What a nanobody needs at the surface of excinuclease ABC subunit C

The target is a bacterial protein, excinuclease ABC subunit C, and the sequence shown may be one domain of it.

Target sequence: MQYVYILQSLKFPEKYYIGCTHDVEARLKRHNDEPNSSGSRHTANYGPWKIVNVFGFEDADKAFAFERYLKTGSGRAFCKRHF

Starting nanobody, numbered straight along the chain: EVQLVESGGGLVQAGGSLRLSCVASGITISTNALAWYRQPPGNERDWVATIDKSNTYYADSVKGRFTVSRDNAKNTLYLQMNSLEPEDTATYYCWDFDNKIWGQGTLVTVSS

Backbone model:
């Protein structure tokens, strides 16, 4: 199972992060406990984070496609409307 | 009308305690993610504490001294502040992540 997840910054409630992983709880713990090792300056600068939503996919290629979609302008509009 | 109203602020000496309340009206907050933020005079708003359905989260500067909680029967978010320090002086705001609304703030002044 591959997951697309949406995080919201606790410090800056208007800041969001979208990622993809097979283990959301482990990835969130890494973002919050090891922000400089998370691979993104955005996640390091705006931590700590909380989960807003998680989308599960049996097909990993569909998960990756959905992650890319959420990072587009129309995907951001979808997120703003629903989350 | 939907609103969050903070109360319980005031003047307290260093080492003292206060409990802040945030009462919600026009919405039910029982399962919402809710937070306290504070804005020191002349400075940016800082995060203090968050409570959601399963977890509580605290800024490092308040860990062990502050406790966030809620009372669903009273539709109220609380912040218990112990061992207050002058740097805790700020206007304290509550925030509802689900409804994306702020309260009006309550001033806490901690004197040395």
């Amino acid at each position: 199972m591959q997951y697309v997840y949406i995080l919201q910054s606790l410090k800056f409630p208007e800041k969001y992060y979208i990622g993809c992983t097979h283990d959301v709880e482990a990835r969130l713990k890494r973002h919050n406990d090891e922000p400089n090792s998370s691979g993104s300056r955005h996640t390091a600068n705006y931590g700590p984070w909380k989960i807003v939503n998680v989308f599960g996919f049996e097909d990993a290629d569909k998960a990756f496609a959905f992650e890319r979609y959420l990072k587009t302008g129309s995907g951001r509009a979808f997120c703003k409307r629903h989350f | 009308e939907v609103q969050l109203v903070e109360s319980g602020g005031g003047l307290v000496q260093a080492g003292g305690s206060l409990r802040l309340s945030c009462v919600a009206s026009g919405i039910t907050i029982s399962t919402n993610a809710l937070a306290w933020y504070r804005q020191p005079p002349g400075n940016e708003r800082d995060w203090v504490a968050t409570i959601d359905k399963s977890n509580t989260y605290y800024a490092d500067s308040v860990k062990g001294r502050f406790t966030v909680s809620r009372d669903n029967a009273k539709n109220t978010l609380y912040l218990q502040m112990n061992s207050l320090e002058p740097e805790d002086t700020a206007t304290y705001y509550c925030w509802d992540f689900d409804n994306k609304i702020w309260g009006q703030g309550t001033l806490v002044t901690v004197s040395s």

Every structure and every outcome below is a computer model's opinion of the interface; nothing here was measured in a laboratory.

1. What does the mutant Y57D + F97E do to the starting design? Y57 is in CDR2, the second binding loop, and lies against the target's L10. F97 is in CDR3, the third loop, and rests on the target's Q8, P13 and K50. Both changes replace an aromatic ring with an acid. Result: the mutant ranks worse, so the starting design remains the best design so far. The binder settles in a different pose. There D57 hydrogen-bonds to the target's H22 but sits close to D23, while E97 touches T21 and R27, hydrogen-bonds to T21 and forms a salt bridge with R27; E97's own backbone also hydrogen-bonds to R27. The like charges of D57 and D23 may be part of the cost, though the two changes are not separated.

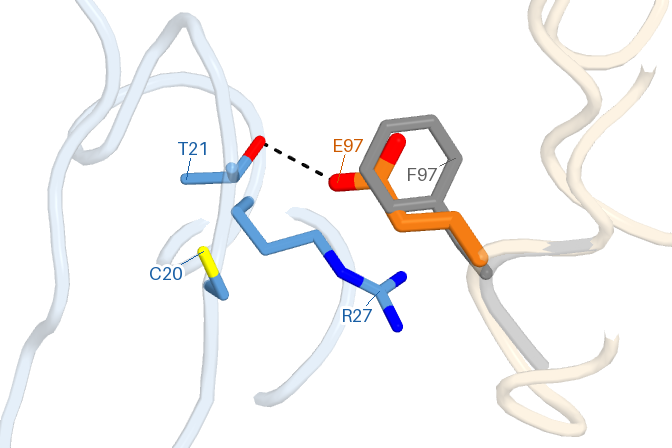
Close-up of F97E near the target's C20, T21 and R27, with the old side chain gray, the new one orange and the target's residues blue. Only one of the repeated predictions is pictured each time, with dashes for its possible hydrogen bonds; the text follows the consensus of the predictions, so the two can differ.

2. How does the starting design respond to T50I + F97W? T50, in CDR2, touches the target's L10, and F97 covers Q8, P13 and K50. One change swaps a small polar residue for a greasy one; the other trades one aromatic ring for a larger one. Result: the mutant scores far below the best design so far, which is kept. The model finds no placement it trusts, so no new contacts can be described. Tryptophan's extra bulk may be too much for the space that F97 fills, but I50 could equally be at fault.

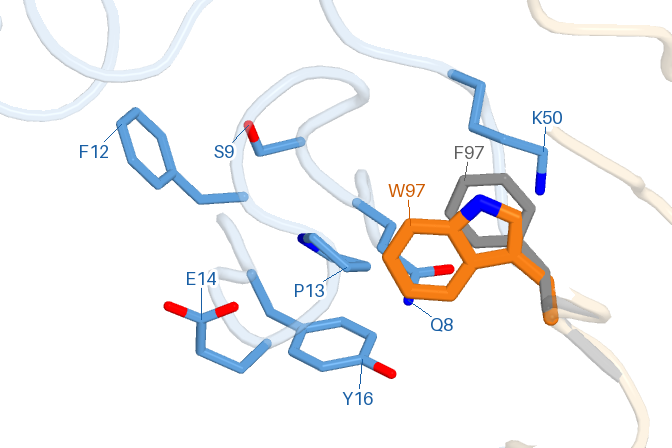
Close-up of F97W, with the target's Q8, S9, F12, P13, E14, Y16 and K50 drawn.

3. And if both positions become valine, as in T50V + F97V? The old contacts are the same: T50 against the target's L10, F97 against Q8, P13 and K50. Valine is close to threonine in size but has no hydroxyl, and it is much smaller than phenylalanine. Result: by the model, this mutant is far less likely to bind, and the starting design stays in place. Again no reliable pose emerges. A plausible reading is that V97 is too small to replace the ring, although V50 changes at the same time and may share the blame.

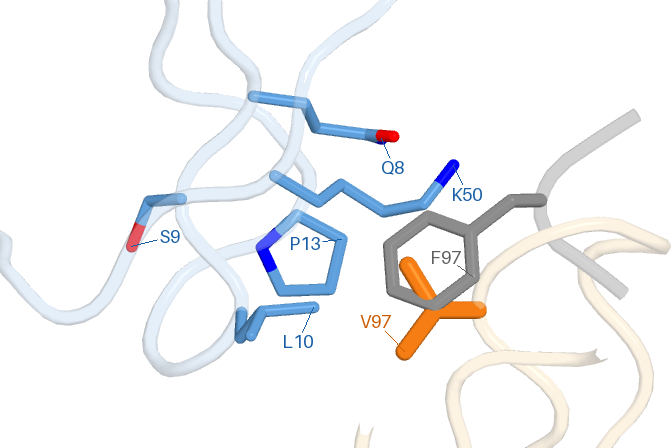
Close-up of F97V, with the target's Q8, S9, L10, P13 and K50 drawn.

4. What follows from T31S + S54G? T31 is in CDR1, the first binding loop, and S54 is in CDR2. Neither has a lasting contact with the target, and both changes trim the side chain slightly. Result: the mutant ranks level with the best design so far, which is not replaced. S31 and G54 stay clear of the target too. Around them, the Y37 side chain now hydrogen-bonds to the backbone of the target's K11 instead of L10, and those of W47 and T50 gain hydrogen bonds to the backbone of L10, while W47 gives up its packing against L10 and P48. These gains and losses may roughly cancel.

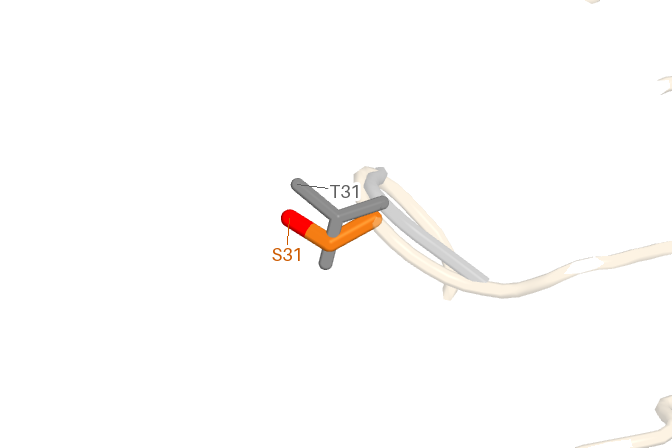
Close-up of T31S, where no target residue is close enough to be drawn.

5. Does the starting design tolerate A33L + K100M? A33, in CDR1, only just reaches the target's K50. K100, in CDR3, uses its side chain to hydrogen-bond to the backbone of F83. The mutant brings a larger greasy residue to the first position and an uncharged one to the second. Result: it ranks far worse, and the best design so far is unchanged. The model gives no dependable pose. Methionine is a poor substitute for lysine's hydrogen bond, which may matter here, but L33 is not ruled out as the cause.

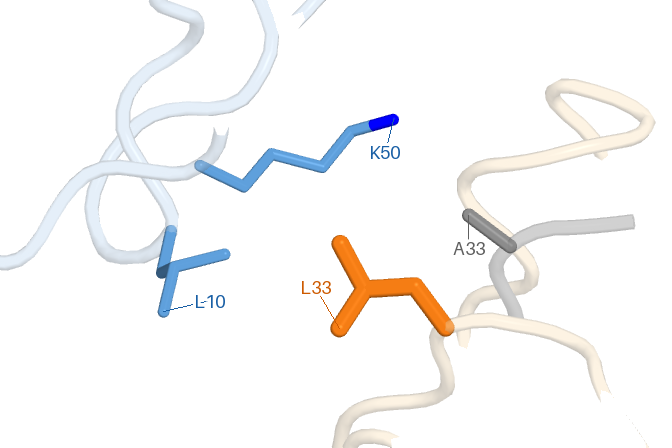
Close-up of A33L, with the target's L10 and K50 drawn.

6. What if T50 alone becomes lysine, T50K? This CDR2 residue lies against the target's L10, and the change puts a long, positively charged chain in place of a short polar one. Result: the mutant scores far below the best design so far, which carries on. With only one change made, the drop belongs to T50K. No trustworthy placement comes out, so the lysine's surroundings are unknown; a likely reason is that a long charged chain suits the greasy side chain of L10 badly.

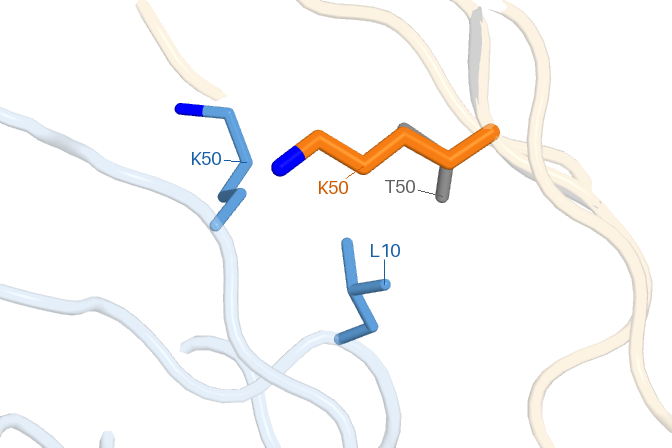
Close-up of T50K, with the target's L10 and K50 drawn.

7. How does D52F + F97G fare? D52, in CDR2, comes only marginally into contact with the target's K50, while F97 rests on Q8, P13 and K50. The mutant adds a ring at one position and removes one at the other. Result: it is less likely to bind, by the model, and the starting design is retained. The pose is too uncertain to read contacts from. Glycine has no side chain to cover the patch under F97, which may explain the loss, but the pair cannot show what F52 does by itself.

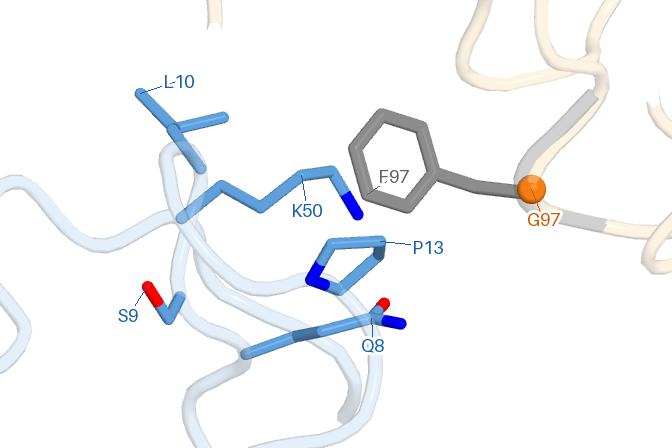
Close-up of F97G, with the target's Q8, S9, L10, P13 and K50 drawn.

8. What does D52Y do on its own? The aspartate makes only slight contact with the target's K50, and the change replaces its charge with a ring that carries a hydroxyl. Result: the mutant ranks better and becomes the best design so far. Y52 lies against the target's L10 and K50, and its side chain hydrogen-bonds to the backbone of I51. Nearby, Y37 switches its hydrogen bond from the backbone of L10 to that of K11, and W47 and T50 gain hydrogen bonds to the backbone of L10, while W47 loses its packing on L10 and P48. Tyrosine probably helps by offering both a greasy face and a polar group.

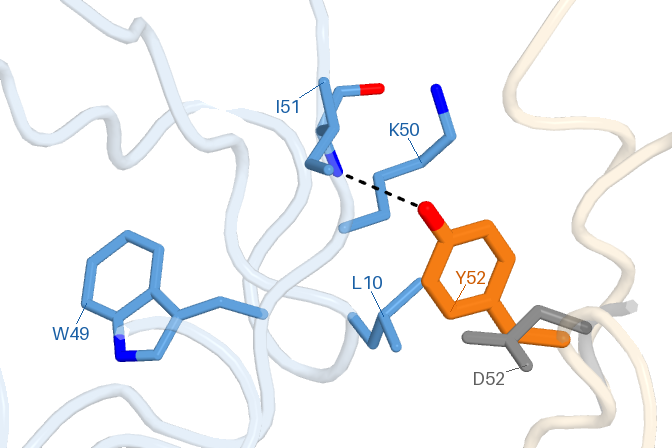
Close-up of D52Y, with the target's L10, W49, K50 and I51 drawn.

9. With Y52 in place, what happens on T50L? T50 now both touches the target's L10 and hydrogen-bonds to its backbone through its side chain. Leucine is larger and purely greasy. Result: the mutant scores far below the best design so far, so T50 stays. This is a single change, and the model cannot place the mutant with any confidence. Leucine cannot make the hydrogen bond that threonine makes, which is a likely part of the problem.

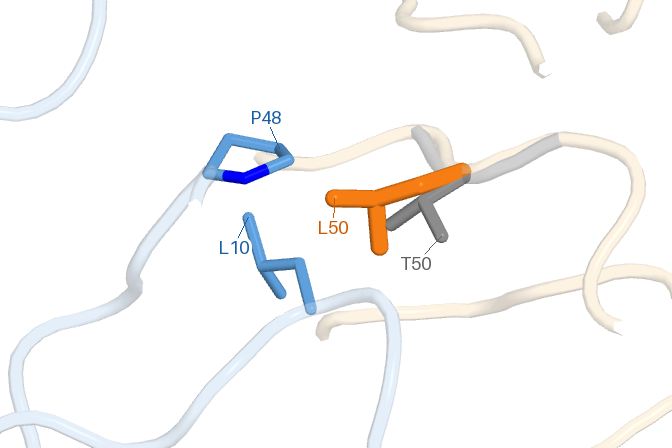
Close-up of T50L, with the target's L10 and P48 drawn.

10. Can leucine stand in for phenylalanine, as in F97L? In the best design so far, F97 touches the target's Q8, L10, P13 and K50. The change keeps a greasy side chain but loses the aromatic ring. Result: by the model, the mutant is far less likely to bind, and F97 is kept. No convincing pose is found. Since nothing else changes, the loss can be assigned to this position, and it suggests that greasiness without the ring is not enough.

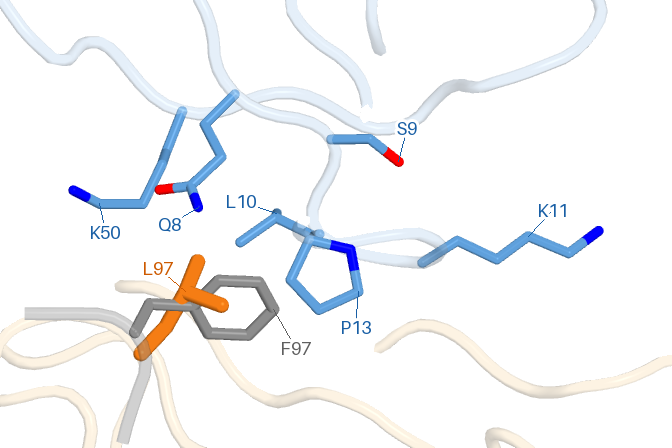
Close-up of F97L, with the target's Q8, S9, L10, K11, P13 and K50 drawn.

11. What about Y52Q + F97V? Y52 covers the target's L10 and K50 and hydrogen-bonds to the backbone of I51; F97 covers Q8, L10, P13 and K50. Both rings go, one for a polar chain and one for a small greasy one. Result: the mutant ranks far worse, and the best design so far is untouched. The model commits to no pose. Losing two aromatic surfaces at once is the probable reason, with no way to divide the damage between them.

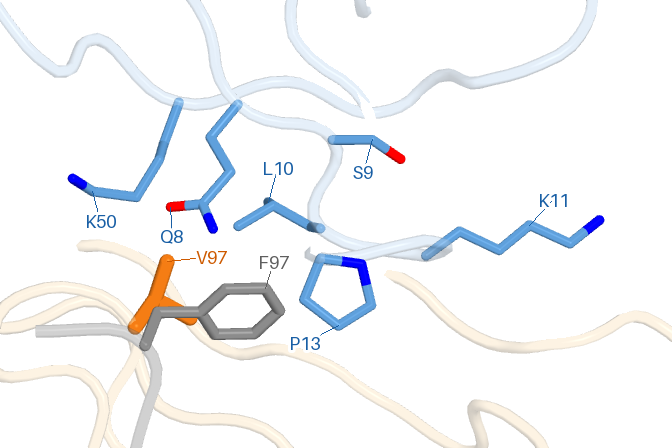
Close-up of F97V, with the target's Q8, S9, L10, K11, P13 and K50 drawn.

12. And Y52V + Y57F? Y52 has the contacts just described, and Y57 touches the target's L10 and P48. The first change removes a ring; the second removes only a hydroxyl. Result: the mutant scores about the same as the best design so far, which is kept. V52 has no lasting contact, and F57 touches L10 but not P48. Y37 returns to the backbone of L10, giving up that of K11; W47 packs on L10 and P48 again; and the hydrogen bonds from W47 and T50 to the backbone of L10 disappear. The regained packing may offset what V52 loses.

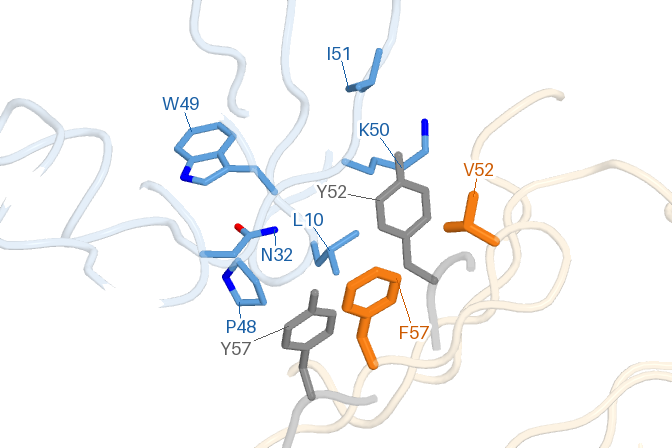
Close-up of Y52V and Y57F, with the target's L10, N32, P48, W49, K50 and I51 drawn.

13. Does I29L + L34S matter? Both residues are in CDR1, and neither keeps any steady contact with the target. One change swaps two greasy residues of similar size; the other puts a small polar residue in place of a greasy one. Result: the mutant ranks on a par with the best design so far, which is not replaced. L29 and S34 also make no lasting contact, and no other contact shifts, which fits the flat outcome.

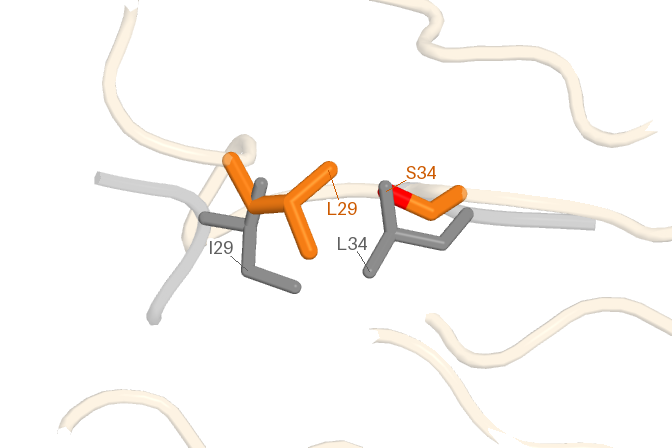
Close-up of I29L and L34S, where no target residue is close enough to be drawn.

14. How does T50N + Y57H compare? T50 touches the target's L10 and hydrogen-bonds to its backbone; Y57 touches L10 and P48. Asparagine is still fairly small and polar, and histidine still has an aromatic ring. Result: there is no real difference in rank, so the best design so far stays. N50 still touches L10 but loses the hydrogen bond, and H57 keeps only P48. Y37 shifts its hydrogen bond from the backbone of K11 to that of L10, and W47 trades its own for packing on P48. The binder's K53 also gains a salt bridge with the target's E25, which may help balance the losses.

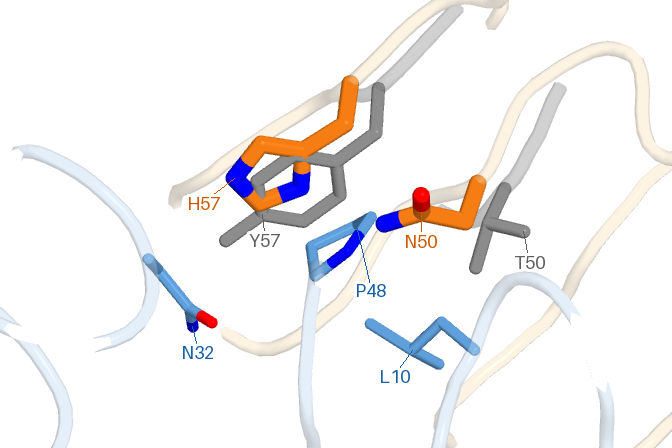
Close-up of Y57H and T50N, with the target's L10, N32 and P48 drawn.

15. What does I29L + T50S bring? I29 has no steady contact with the target, and T50 has its packing and its hydrogen bond at L10. Serine keeps threonine's hydroxyl but is smaller. Result: the mutant is more likely to bind, by the model, and becomes the best design so far. L29 still makes no lasting contact, while S50 keeps both of threonine's interactions with L10. The one listed gain is W47 packing on P48. That is a thin explanation for the improvement, and the credit cannot be split between the two changes.

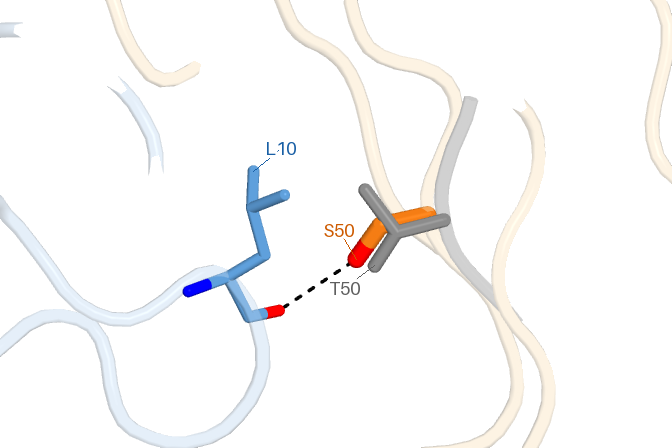
Close-up of T50S, with the target's L10 drawn.

16. What becomes of S50F + Y52E? S50 touches the target's L10 and hydrogen-bonds to its backbone; Y52 covers L10 and K50 and hydrogen-bonds to the backbone of I51. The mutant puts a large ring at 50 and an acid at 52. Result: it scores far below the best design so far, which is kept. F50 lies against L10 and K50, but E52 only just reaches K50. Y37 loses its packing on K11 and its hydrogen bond to the K11 backbone, and W47 loses its hydrogen bond to the backbone of L10. The extra greasy surface at 50 seems not to make up for the lost polar contacts, though the pair leaves each change's share open.

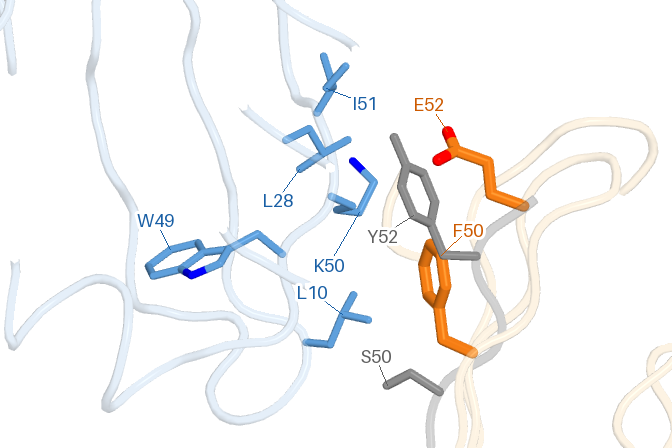
Close-up of Y52E and S50F, with the target's L10, L28, W49, K50 and I51 drawn.

17. What if only position 50 changes, with S50I? The serine is the one that touches the target's L10 and hydrogen-bonds to its backbone; isoleucine is bulkier and has no polar group. Result: the mutant ranks far worse, and S50 is retained. I50 still rests on L10, but its hydrogen bond is gone. So are those from Y37 to the backbone of K11 and from W47 to the backbone of L10, along with W47's packing on P48. Isoleucine's inability to hydrogen-bond is the likely root of the loss.

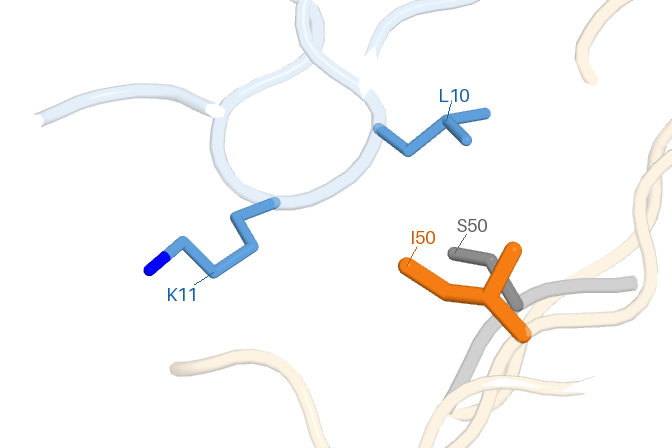
Close-up of S50I, with the target's L10 and K11 drawn.

18. What does N32D + Y57W do? N32, in CDR1, makes only a slight contact with the target's K50, and Y57 touches L10 and P48. The mutant introduces a negative charge at one position and a larger aromatic ring at the other. Result: it ranks better and becomes the best design so far. D32 forms a salt bridge with K50, W57 still touches L10 and P48, and W47 no longer packs on P48. Pairing opposite charges at K50 is a reasonable explanation, but W57 may contribute as well.

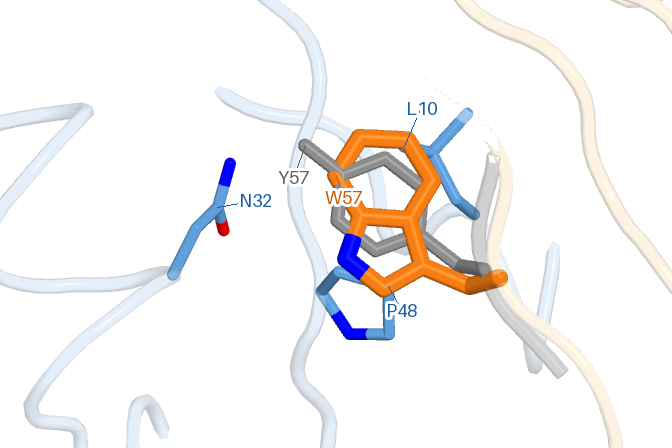
Close-up of Y57W, with the target's L10, N32 and P48 drawn.

The overall best is this last mutant, which carries I29L, N32D, T50S, D52Y and Y57W and ranks far better than the starting design, by the model.

Final nanobody: EVQLVESGGGLVQAGGSLRLSCVASGITLSTDALAWYRQPPGNERDWVASIYKSNTWYADSVKGRFTVSRDNAKNTLYLQMNSLEPEDTATYYCWDFDNKIWGQGTLVTVSS

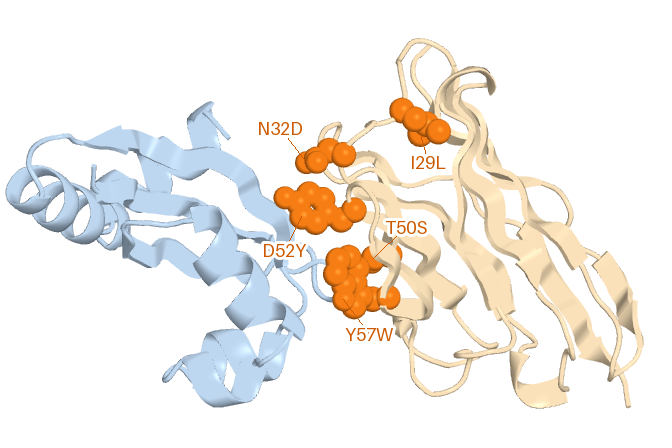
The whole final complex, with the target pale blue, the binder pale orange and the side chains that differ from the start shown as orange spheres.

What does this target want from a binder? The predictions favor a binder that covers the greasy and polar patch around the target's L10, P13, P48 and K50 while hydrogen-bonding to the exposed backbone of L10, K11, I51 and F83.

Position 97 wants phenylalanine. Leucine alone ranks far worse, and tryptophan, valine, glycine and glutamate all lose ground in combination with other changes. Position 50 wants a small polar residue. Serine and threonine can both touch L10 and hydrogen-bond to its backbone, and asparagine holds level in a pair. Lysine, leucine and isoleucine each rank far worse alone, and valine and phenylalanine do so in pairs, so greasy or long charged side chains are best avoided there.

Position 52 gains from tyrosine in place of aspartate, the clearest single improvement. The need is not absolute, since valine holds level when paired with Y57F. Glutamine and glutamate appear only in pairs that rank far worse, so their own effect is unknown. Position 57 seems to suit an aromatic residue: tyrosine, phenylalanine, histidine and tryptophan all appear in designs that hold level or improve, while aspartate appears only in a losing pair.

The target's K50 invites a negative charge. In the final design D32 and D98 both form salt bridges with it, though the benefit of D32 is not separated from that of W57. The framework residues Y37 and W47 supply further contacts at L10, K11 and P13, and K100 reaches the backbone of F83; K100 was changed only once, alongside A33L, so its importance is likely but unproven. Residues that never touch the target, such as 31, 34 and 54, offer little to gain on this evidence.